# Nanobody mutations at an interface with an excisionase-family protein

Target, a DNA binding domain-containing protein of the excisionase family from Pseudomonas indica: MKLEELSPAQFVEYPRYISVTRFAELIGLGEQQEIVATWIESGKLPVRRFGKQILVDLEELERRIQQP

Starting nanobody: QVQLVESGGGLVQAGGSLRLSCAASGNTRFIAAMGWYRQTPGSQRELVATIKSGGSDDAGNTNYVDSVKGRFTISGDNAKNTVYLQMSSLKPEDTAVYYCNLEKLASDYNTLEDYWGQGTQVTVSS

Here is the predicted structure of the unmutated complex.
Amino acid sequence: MKLEELSPAQFVEYPRYISVTRFAELIGLGEQQEIVATWIESGKLPVRRFGKQILVDLEELERRIQQP
Amino acid sequence: QVQLVESGGGLVQAGGSLRLSCAASGNTRFIAAMGWYRQTPGSQRELVATIKSGGSDDAGNTNYVDSVKGRFTISGDNAKNTVYLQMSSLKPEDTAVYYCNLEKLASDYNTLEDYWGQGTQVTVSS
Repeated sequence: MKLEELSPAQFVEYPRYISVTRFAELIGLGEQQEIVATWIESGKLPVRRFGKQILVDLEELERRIQQP
Repeated sequence: QVQLVESGGGLVQAGGSLRLSCAASGNTRFIAAMGWYRQTPGSQRELVATIKSGGSDDAGNTNYVDSVKGRFTISGDNAKNTVYLQMSSLKPEDTAVYYCNLEKLASDYNTLEDYWGQGTQVTVSS
């Protein structure tokens, strides 16, 4: 799965920030979170740091998906 | 787990240049950022420059403390396991021990871990 294959409809009714684990589960990669980690490493998946925690920024992700 | 080895420090006259290198080894998967910090005796370690993974030295991927902007450049090589700090127009105020820092995802993929090198001395004489 590539990041560009995601749809904004997958994130309806979720808070702006969710954990990497929960994001992976949401998109069907719960057993393959390493794939999501590669998106973070490459800078393609928007995240925000809260102390030592990394959270996915779904609002920014939705914005990027809608602006090819 | 991760070891960082700095090199390239030394004694240089004011106005001179040095290039610091930092090589990472061990478990280097999922690096989020690398950077350089410096410290003088009796002070806290301060940020000098950072570079985010997957980027170049473009805006948004690098960050510098104001006192070094225009004089220092942080860069990485193709392997992403080595980061450099090109220091130019050096001033006596730049004298410090320079430390390499690496941030990576922990094995749970939800938290960040920090790693530090032992430091390399930079001394700028007037």

The target site comprised a helical face (Gln33 to Ser42), a helical patch at Val20 and Thr21, and strands carrying Arg49 and Ile54. The binder's CDR1 and CDR2 met the helical face, while CDR3 reached across all three. Residues are numbered sequentially along each chain, not by an antibody scheme.

All structures and binding outcomes here were computed, not measured. Each variant was made from, and compared with, the baseline, the best design up to that point.

## The central patch and CDR2

Binder Leu105, which packed against target Ala37, Ile40 and Ile54, was mutated to Val. The mutation was predicted to benefit binding and entered the baseline. Val kept both isoleucine contacts but left Ala37, and binder Phe30 stopped packing on target Glu41. The shorter hydrophobic side chain may have fitted this patch more easily.

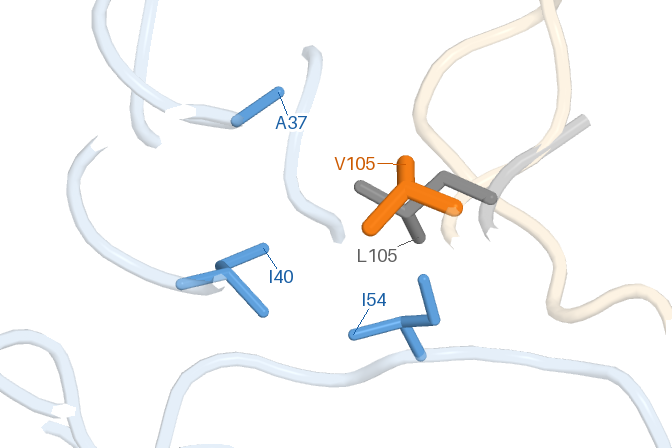
Leu105 to Val beside target Ala37, Ile40 and Ile54, with the old side chain gray, the new one orange and target residues blue. The close-ups each come from a single predicted structure, whose polar contacts are dashed; a bond that most other predictions lack is treated as absent in the text.

Binder Ser53 to Tyr was combined with Gly54 to Ser. Ser53 had hydrogen-bonded to the target's Glu41 backbone, and Gly54 had grazed Glu41 and Ser42. The modelled interface was plausibly less stable, and the pair was dropped. Tyr53 instead made a backbone bond with target Gly43, while Ser54 bonded to the Ile40 and Leu45 backbones. Despite further new bonds to target Arg48 and Arg64, the rearranged loop apparently fitted less well.

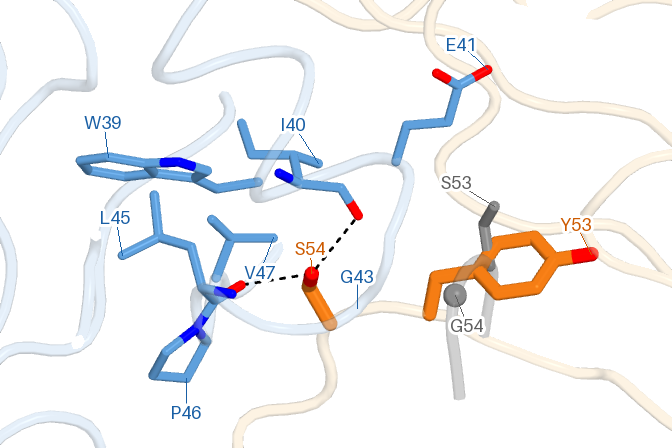
Ser53 to Tyr and Gly54 to Ser near target Ile40, Glu41, Gly43 and Leu45, with the old binder laid onto the new pose.

## Target Arg49 and the helical face

Binder Glu103, which packed against target Arg49 and formed a salt bridge with it, was mutated to Tyr. The variant was predicted to bind about as well as the baseline, which was retained. Tyr kept the packing without the charge pair, suggesting that this salt bridge was dispensable.

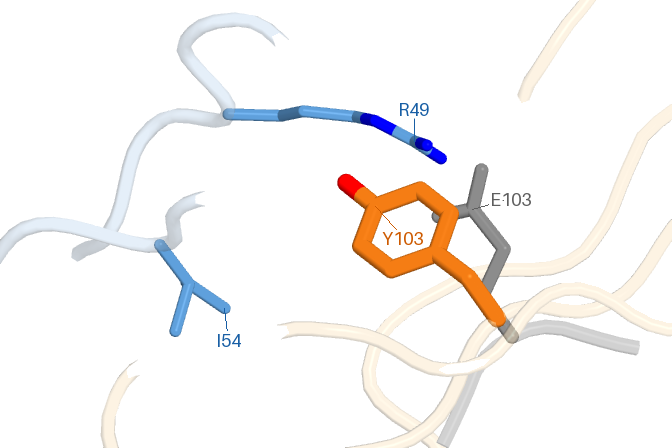
Glu103 to Tyr beside target Arg49 and Ile54.

Binder Phe30 was mutated to Met. Phe had rested on target Glu34, Ala37 and Thr38, with a backbone hydrogen bond to Glu41. Predicted binding became far weaker, so Phe stayed. Met kept that bond and packed on Ala37 and Glu41, but left Glu34 and Thr38. Elsewhere, binder Val105 lost target Ile40, and binder Asp114 lost a salt bridge with target Arg49. A flexible chain probably replaced the broad ring poorly.

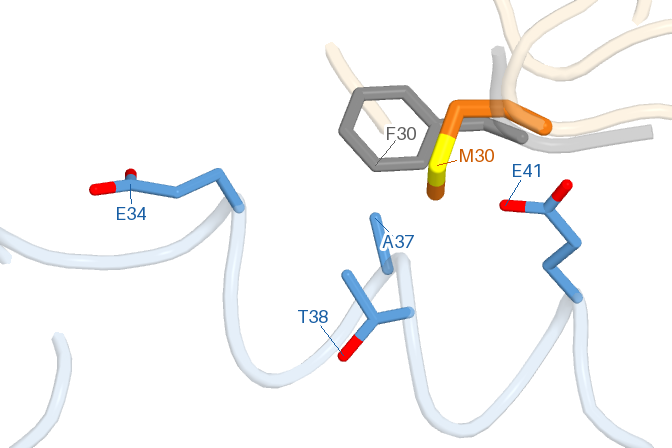
Phe30 to Met beside target Glu34, Ala37, Thr38 and Glu41.

Binder Glu103, the salt-bridge partner of target Arg49, was next mutated to Met. Contact with the target was expected to persist essentially unchanged, and the baseline stood. Like Tyr, Met packed against Arg49, so lying alongside the arginine may have been sufficient.

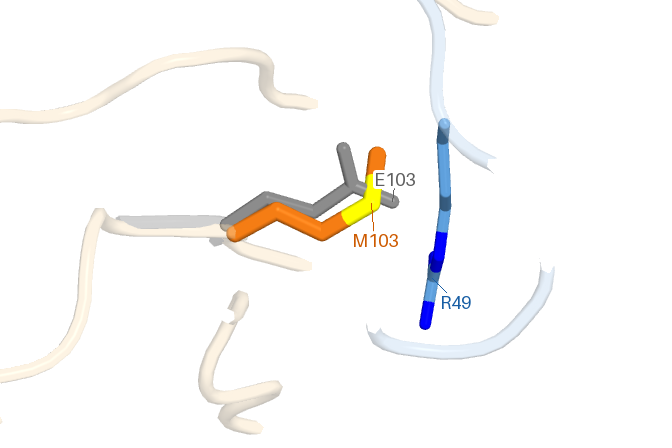
Glu103 to Met beside target Arg49.

Binder Tyr109, which covered target Gln33, Glu34 and Ala37, was mutated to Val. The mutation was computed to harm binding and was discarded. Val touched target Val20 and Gln33 but neither Glu34 nor Ala37, probably being too short to span the helix surface.

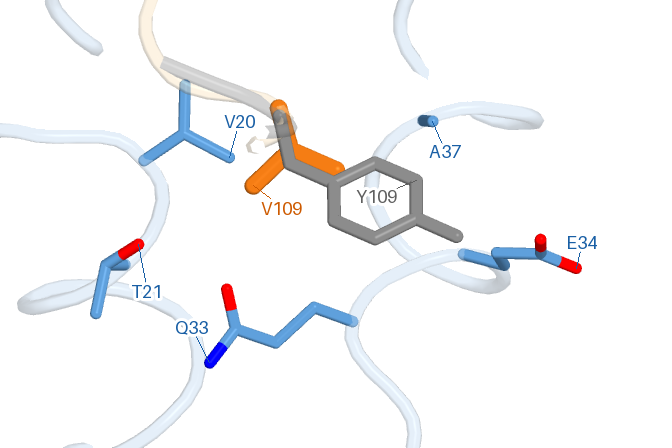
Tyr109 to Val near target Val20, Gln33, Glu34 and Ala37.

Binder Phe30, lying across target Glu34, Ala37 and Thr38, was mutated to His. The predicted interface was much less stable, and Phe was retained. His added a hydrogen bond to target Glu41 but packed only on Ala37. The extra bond apparently could not compensate for a smaller, more polar ring.

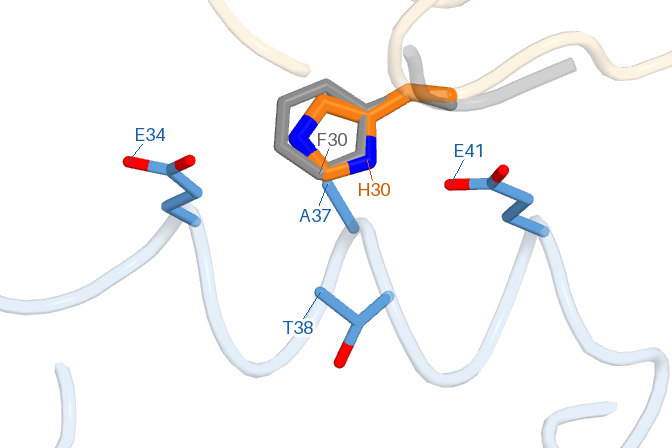
Phe30 to His beside target Glu34, Ala37, Thr38 and Glu41.

## The CDR3 and CDR1 contact surfaces

Binder Asn110 to Ile was combined with Thr111 to Tyr. Asn110 had hydrogen-bonded to target Thr21 and the Val20 and Thr21 backbones, and its own backbone had paired with Ile54. Thr111 had packed on target Lys52. The variant was a far worse predicted binder and was rejected. It could not be placed reliably on the target. Ile cannot make Asn's side-chain hydrogen bonds, a plausible cause, although the bulky Tyr may also have contributed.

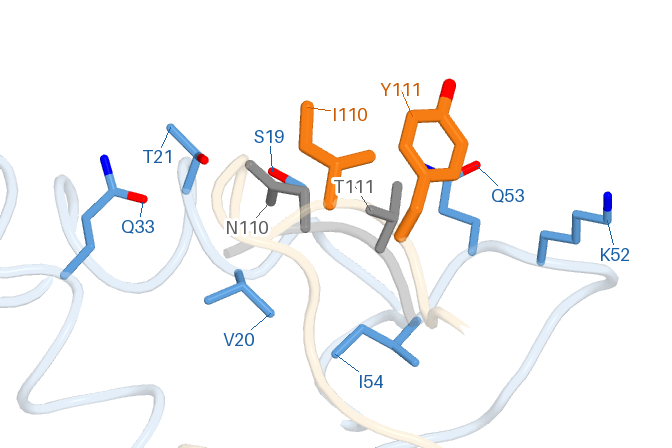
Asn110 to Ile and Thr111 to Tyr near target Val20, Thr21, Lys52 and Ile54.

Binder Tyr109, resting on target Gln33, Glu34 and Ala37, was mutated to Lys. Binding was predicted to weaken sharply, and Tyr stayed. Lys touched the same residues, so contacts alone did not explain the loss. Together with the Val result, this suggested that the surface needed a flat ring as well as reach.

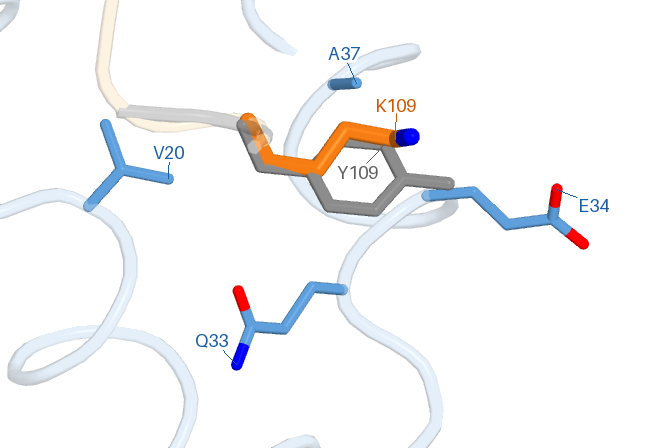
Tyr109 to Lys beside target Gln33, Glu34 and Ala37.

Binder Phe30 to Val was combined with Glu113 to Tyr. Phe30 had packed on target Glu34, Ala37 and Thr38, whereas Glu113 had no persistent target contact. Contact with the target was expected to weaken greatly, and neither mutation was kept. No dependable pose emerged. Loss of the Phe ring would fit the earlier results, but the two effects were not separated.

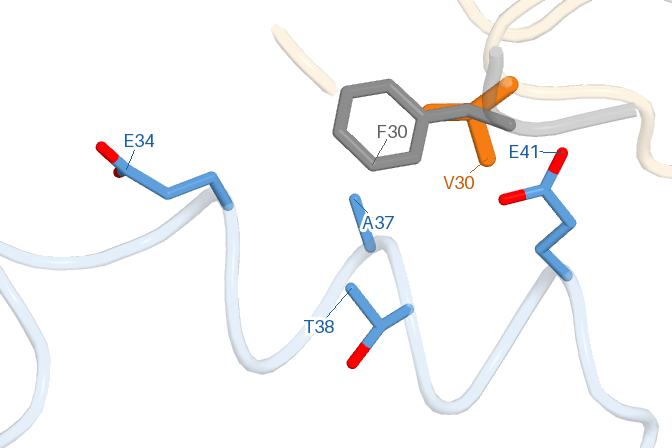
Phe30 to Val near target Glu34, Ala37, Thr38 and Glu41.

Binder Ala32, in marginal contact with target Ile40, was mutated to Gly. The mutation was harmful to predicted binding and was not adopted. Gly made no lasting target contact, and removing the methyl group may also have loosened CDR1.

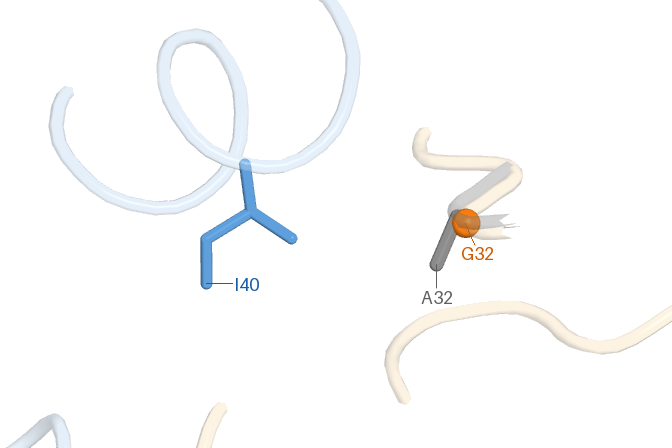
Ala32 to Gly near target Ile40.

Binder Arg29 was mutated to Tyr. Arg had formed a salt bridge with target Glu34 in the starting design, but only brushed Thr38 and Glu41 in the baseline. The modelled interface was plausibly less stable, so Arg remained. Tyr merely skimmed Glu41. These faint contacts explained little, though positive charge may have suited the acidic helix.

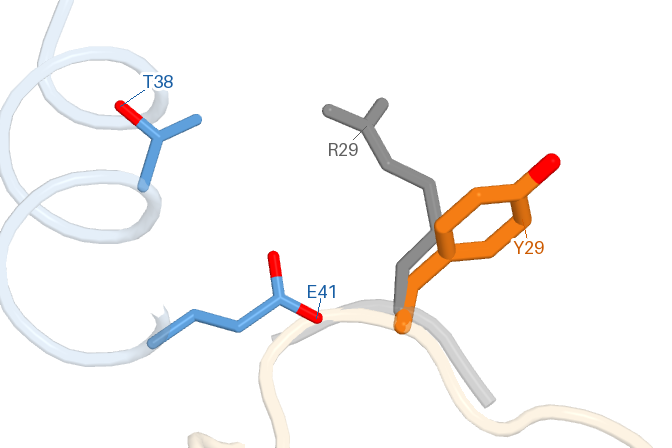
Arg29 to Tyr near target Thr38 and Glu41.

Binder Thr111, which packed on target Lys52, was mutated to Asp. The variant was computed to be a worse binder than the baseline and was set aside. Asp only lightly touched target Lys52, Gln53 and Ile54, apparently giving up packing without gaining a salt bridge to the lysine.

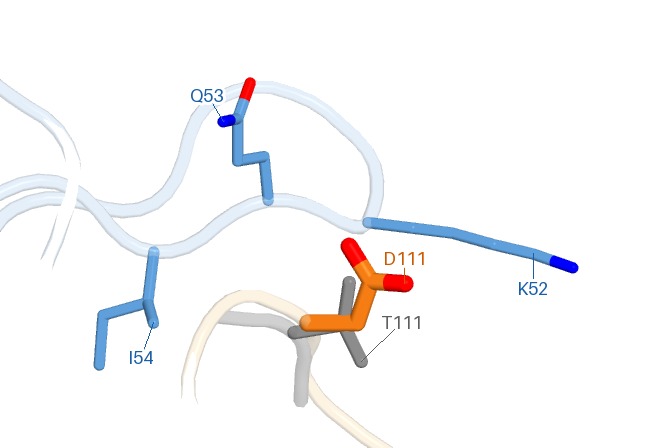
Thr111 to Asp near target Lys52, Gln53 and Ile54.

## The target strands and the surrounding binder loops

Binder Leu112 was mutated to Val. Leu had packed on target Arg49 and Ile54, with a backbone hydrogen bond to target Lys52. Predicted binding became stronger, and Val112 joined the baseline. Val preserved these contacts and added packing on target Lys52, while the binder's own Lys52 bonded to the target's Val47 backbone. Binder Val105 and Thr111 each lost some packing. The β-branched side chain may have suited the strand-like backbone pairing.

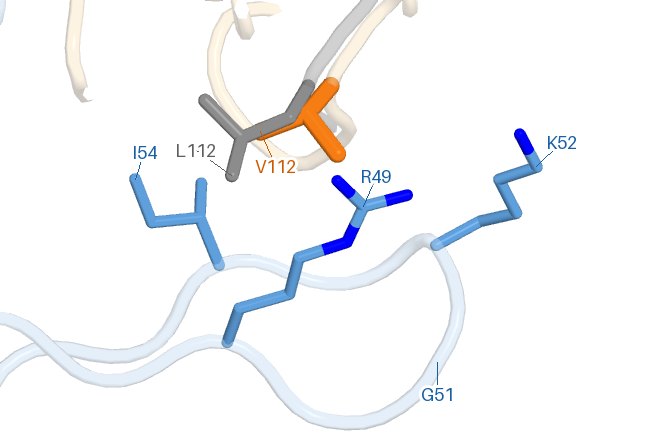
Leu112 to Val beside target Arg49, Lys52 and Ile54.

Binder Ser56, which had no consistent target contact, was mutated to Asp. Contact with the target was expected to remain much the same, and Ser was kept. Asp also stayed clear of the target, which probably explained the lack of effect.

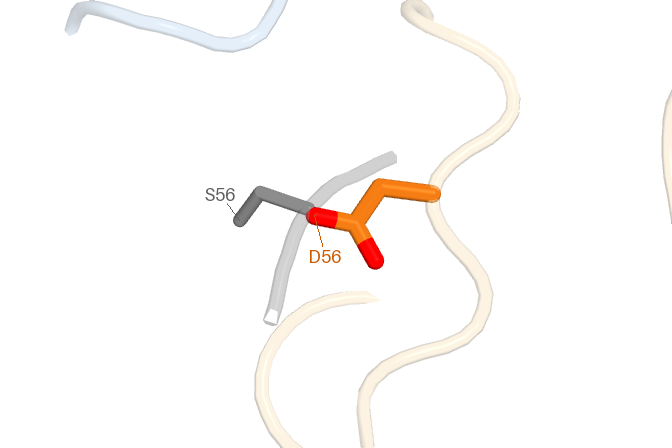
Ser56 to Asp, with no target residue close enough to be drawn.

Binder Ala32 to Asn was combined with Val112 to Phe. Ala32 had grazed target Ile40 and Ile54, and Val112 had packed on target Arg49, Lys52 and Ile54. The pair benefited predicted binding and was carried forward. Asn32 packed on Ile40, while Phe112 lay against Arg49 and Ile54 and kept the backbone bond to target Lys52. Binder Lys52 switched its hydrogen bond from target Val47 to the Ile40 backbone, and binder Val105 regained target Ile54, although binder Phe30 left target Glu34. Fuller coverage of the two isoleucines may have helped, but neither mutation could be credited alone.

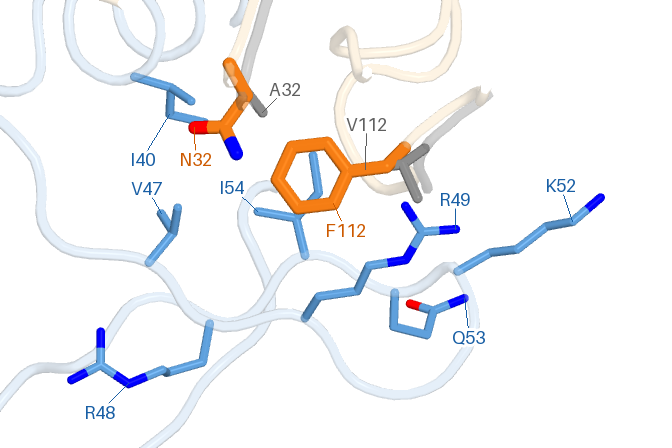
Ala32 to Asn and Val112 to Phe near target Ile40, Arg49, Lys52 and Ile54.

Binder Phe30 to Val was combined with Thr111 to Ile. Phe30 had packed on target Ala37 and Thr38, and Thr111 on target Lys52 and Gln53. The predicted interface was far less stable, and the baseline stood. Ile111 kept Thr's contacts, but Val30 lost Thr38 and binder Asn110 stopped packing on target Thr21. Met and His at position 30 had also lost Thr38, making that position the likelier cause, though it was not isolated.

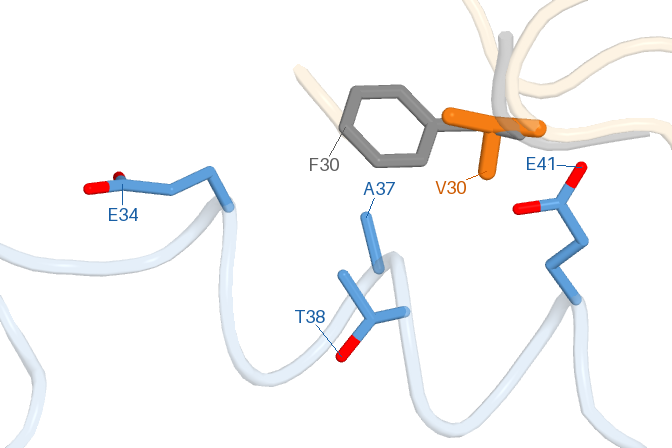
Phe30 to Val beside target Glu34, Ala37, Thr38 and Glu41.

## The interface as a whole

The best design carried Ala32 to Asn, Leu105 to Val and Leu112 to Phe (by way of Val). It was predicted to bind far better than the starting nanobody, with a confidently modelled interface.

Final sequence: QVQLVESGGGLVQAGGSLRLSCAASGNTRFINAMGWYRQTPGSQRELVATIKSGGSDDAGNTNYVDSVKGRFTISGDNAKNTVYLQMSSLKPEDTAVYYCNLEKVASDYNTFEDYWGQGTQVTVSS

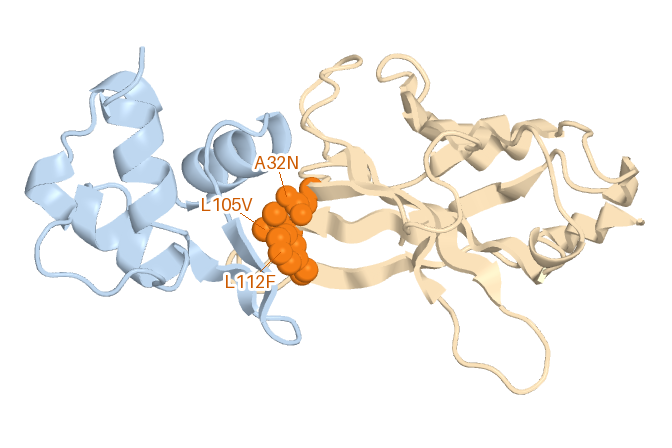
The final complex, with the target pale blue, the binder pale orange and side chains that differ from the start as orange spheres.

The predictions favored large aromatic rings against the target helix: binder Phe30 over Ala37 and Thr38, and binder Tyr109 over Gln33, Glu34 and Ala37. Target Ile40 and Ile54 were best served by a compact hydrophobic Val at binder position 105. Binder position 112 suited a hydrophobic side chain against target Arg49 and Ile54, either Val or, alongside Asn32, Phe.

Hydrogen bonds involving backbone atoms framed this packing. Binder Phe30, Ile31 and Ser53 engaged target Glu41, binder Asn110 engaged target Val20, Thr21 and Ile54, and binder Phe112 paired with target Lys52. Binder positions 103 and 56 tolerated the changes of charge tried.

The predictions argued against smaller, flexible or charged replacements for the two rings, and against binder Gly32, Tyr29 and Asp111. They also disfavored the paired mutations at binder positions 53 and 54 and at 110 and 111. New hydrogen bonds did not by themselves improve predicted binding.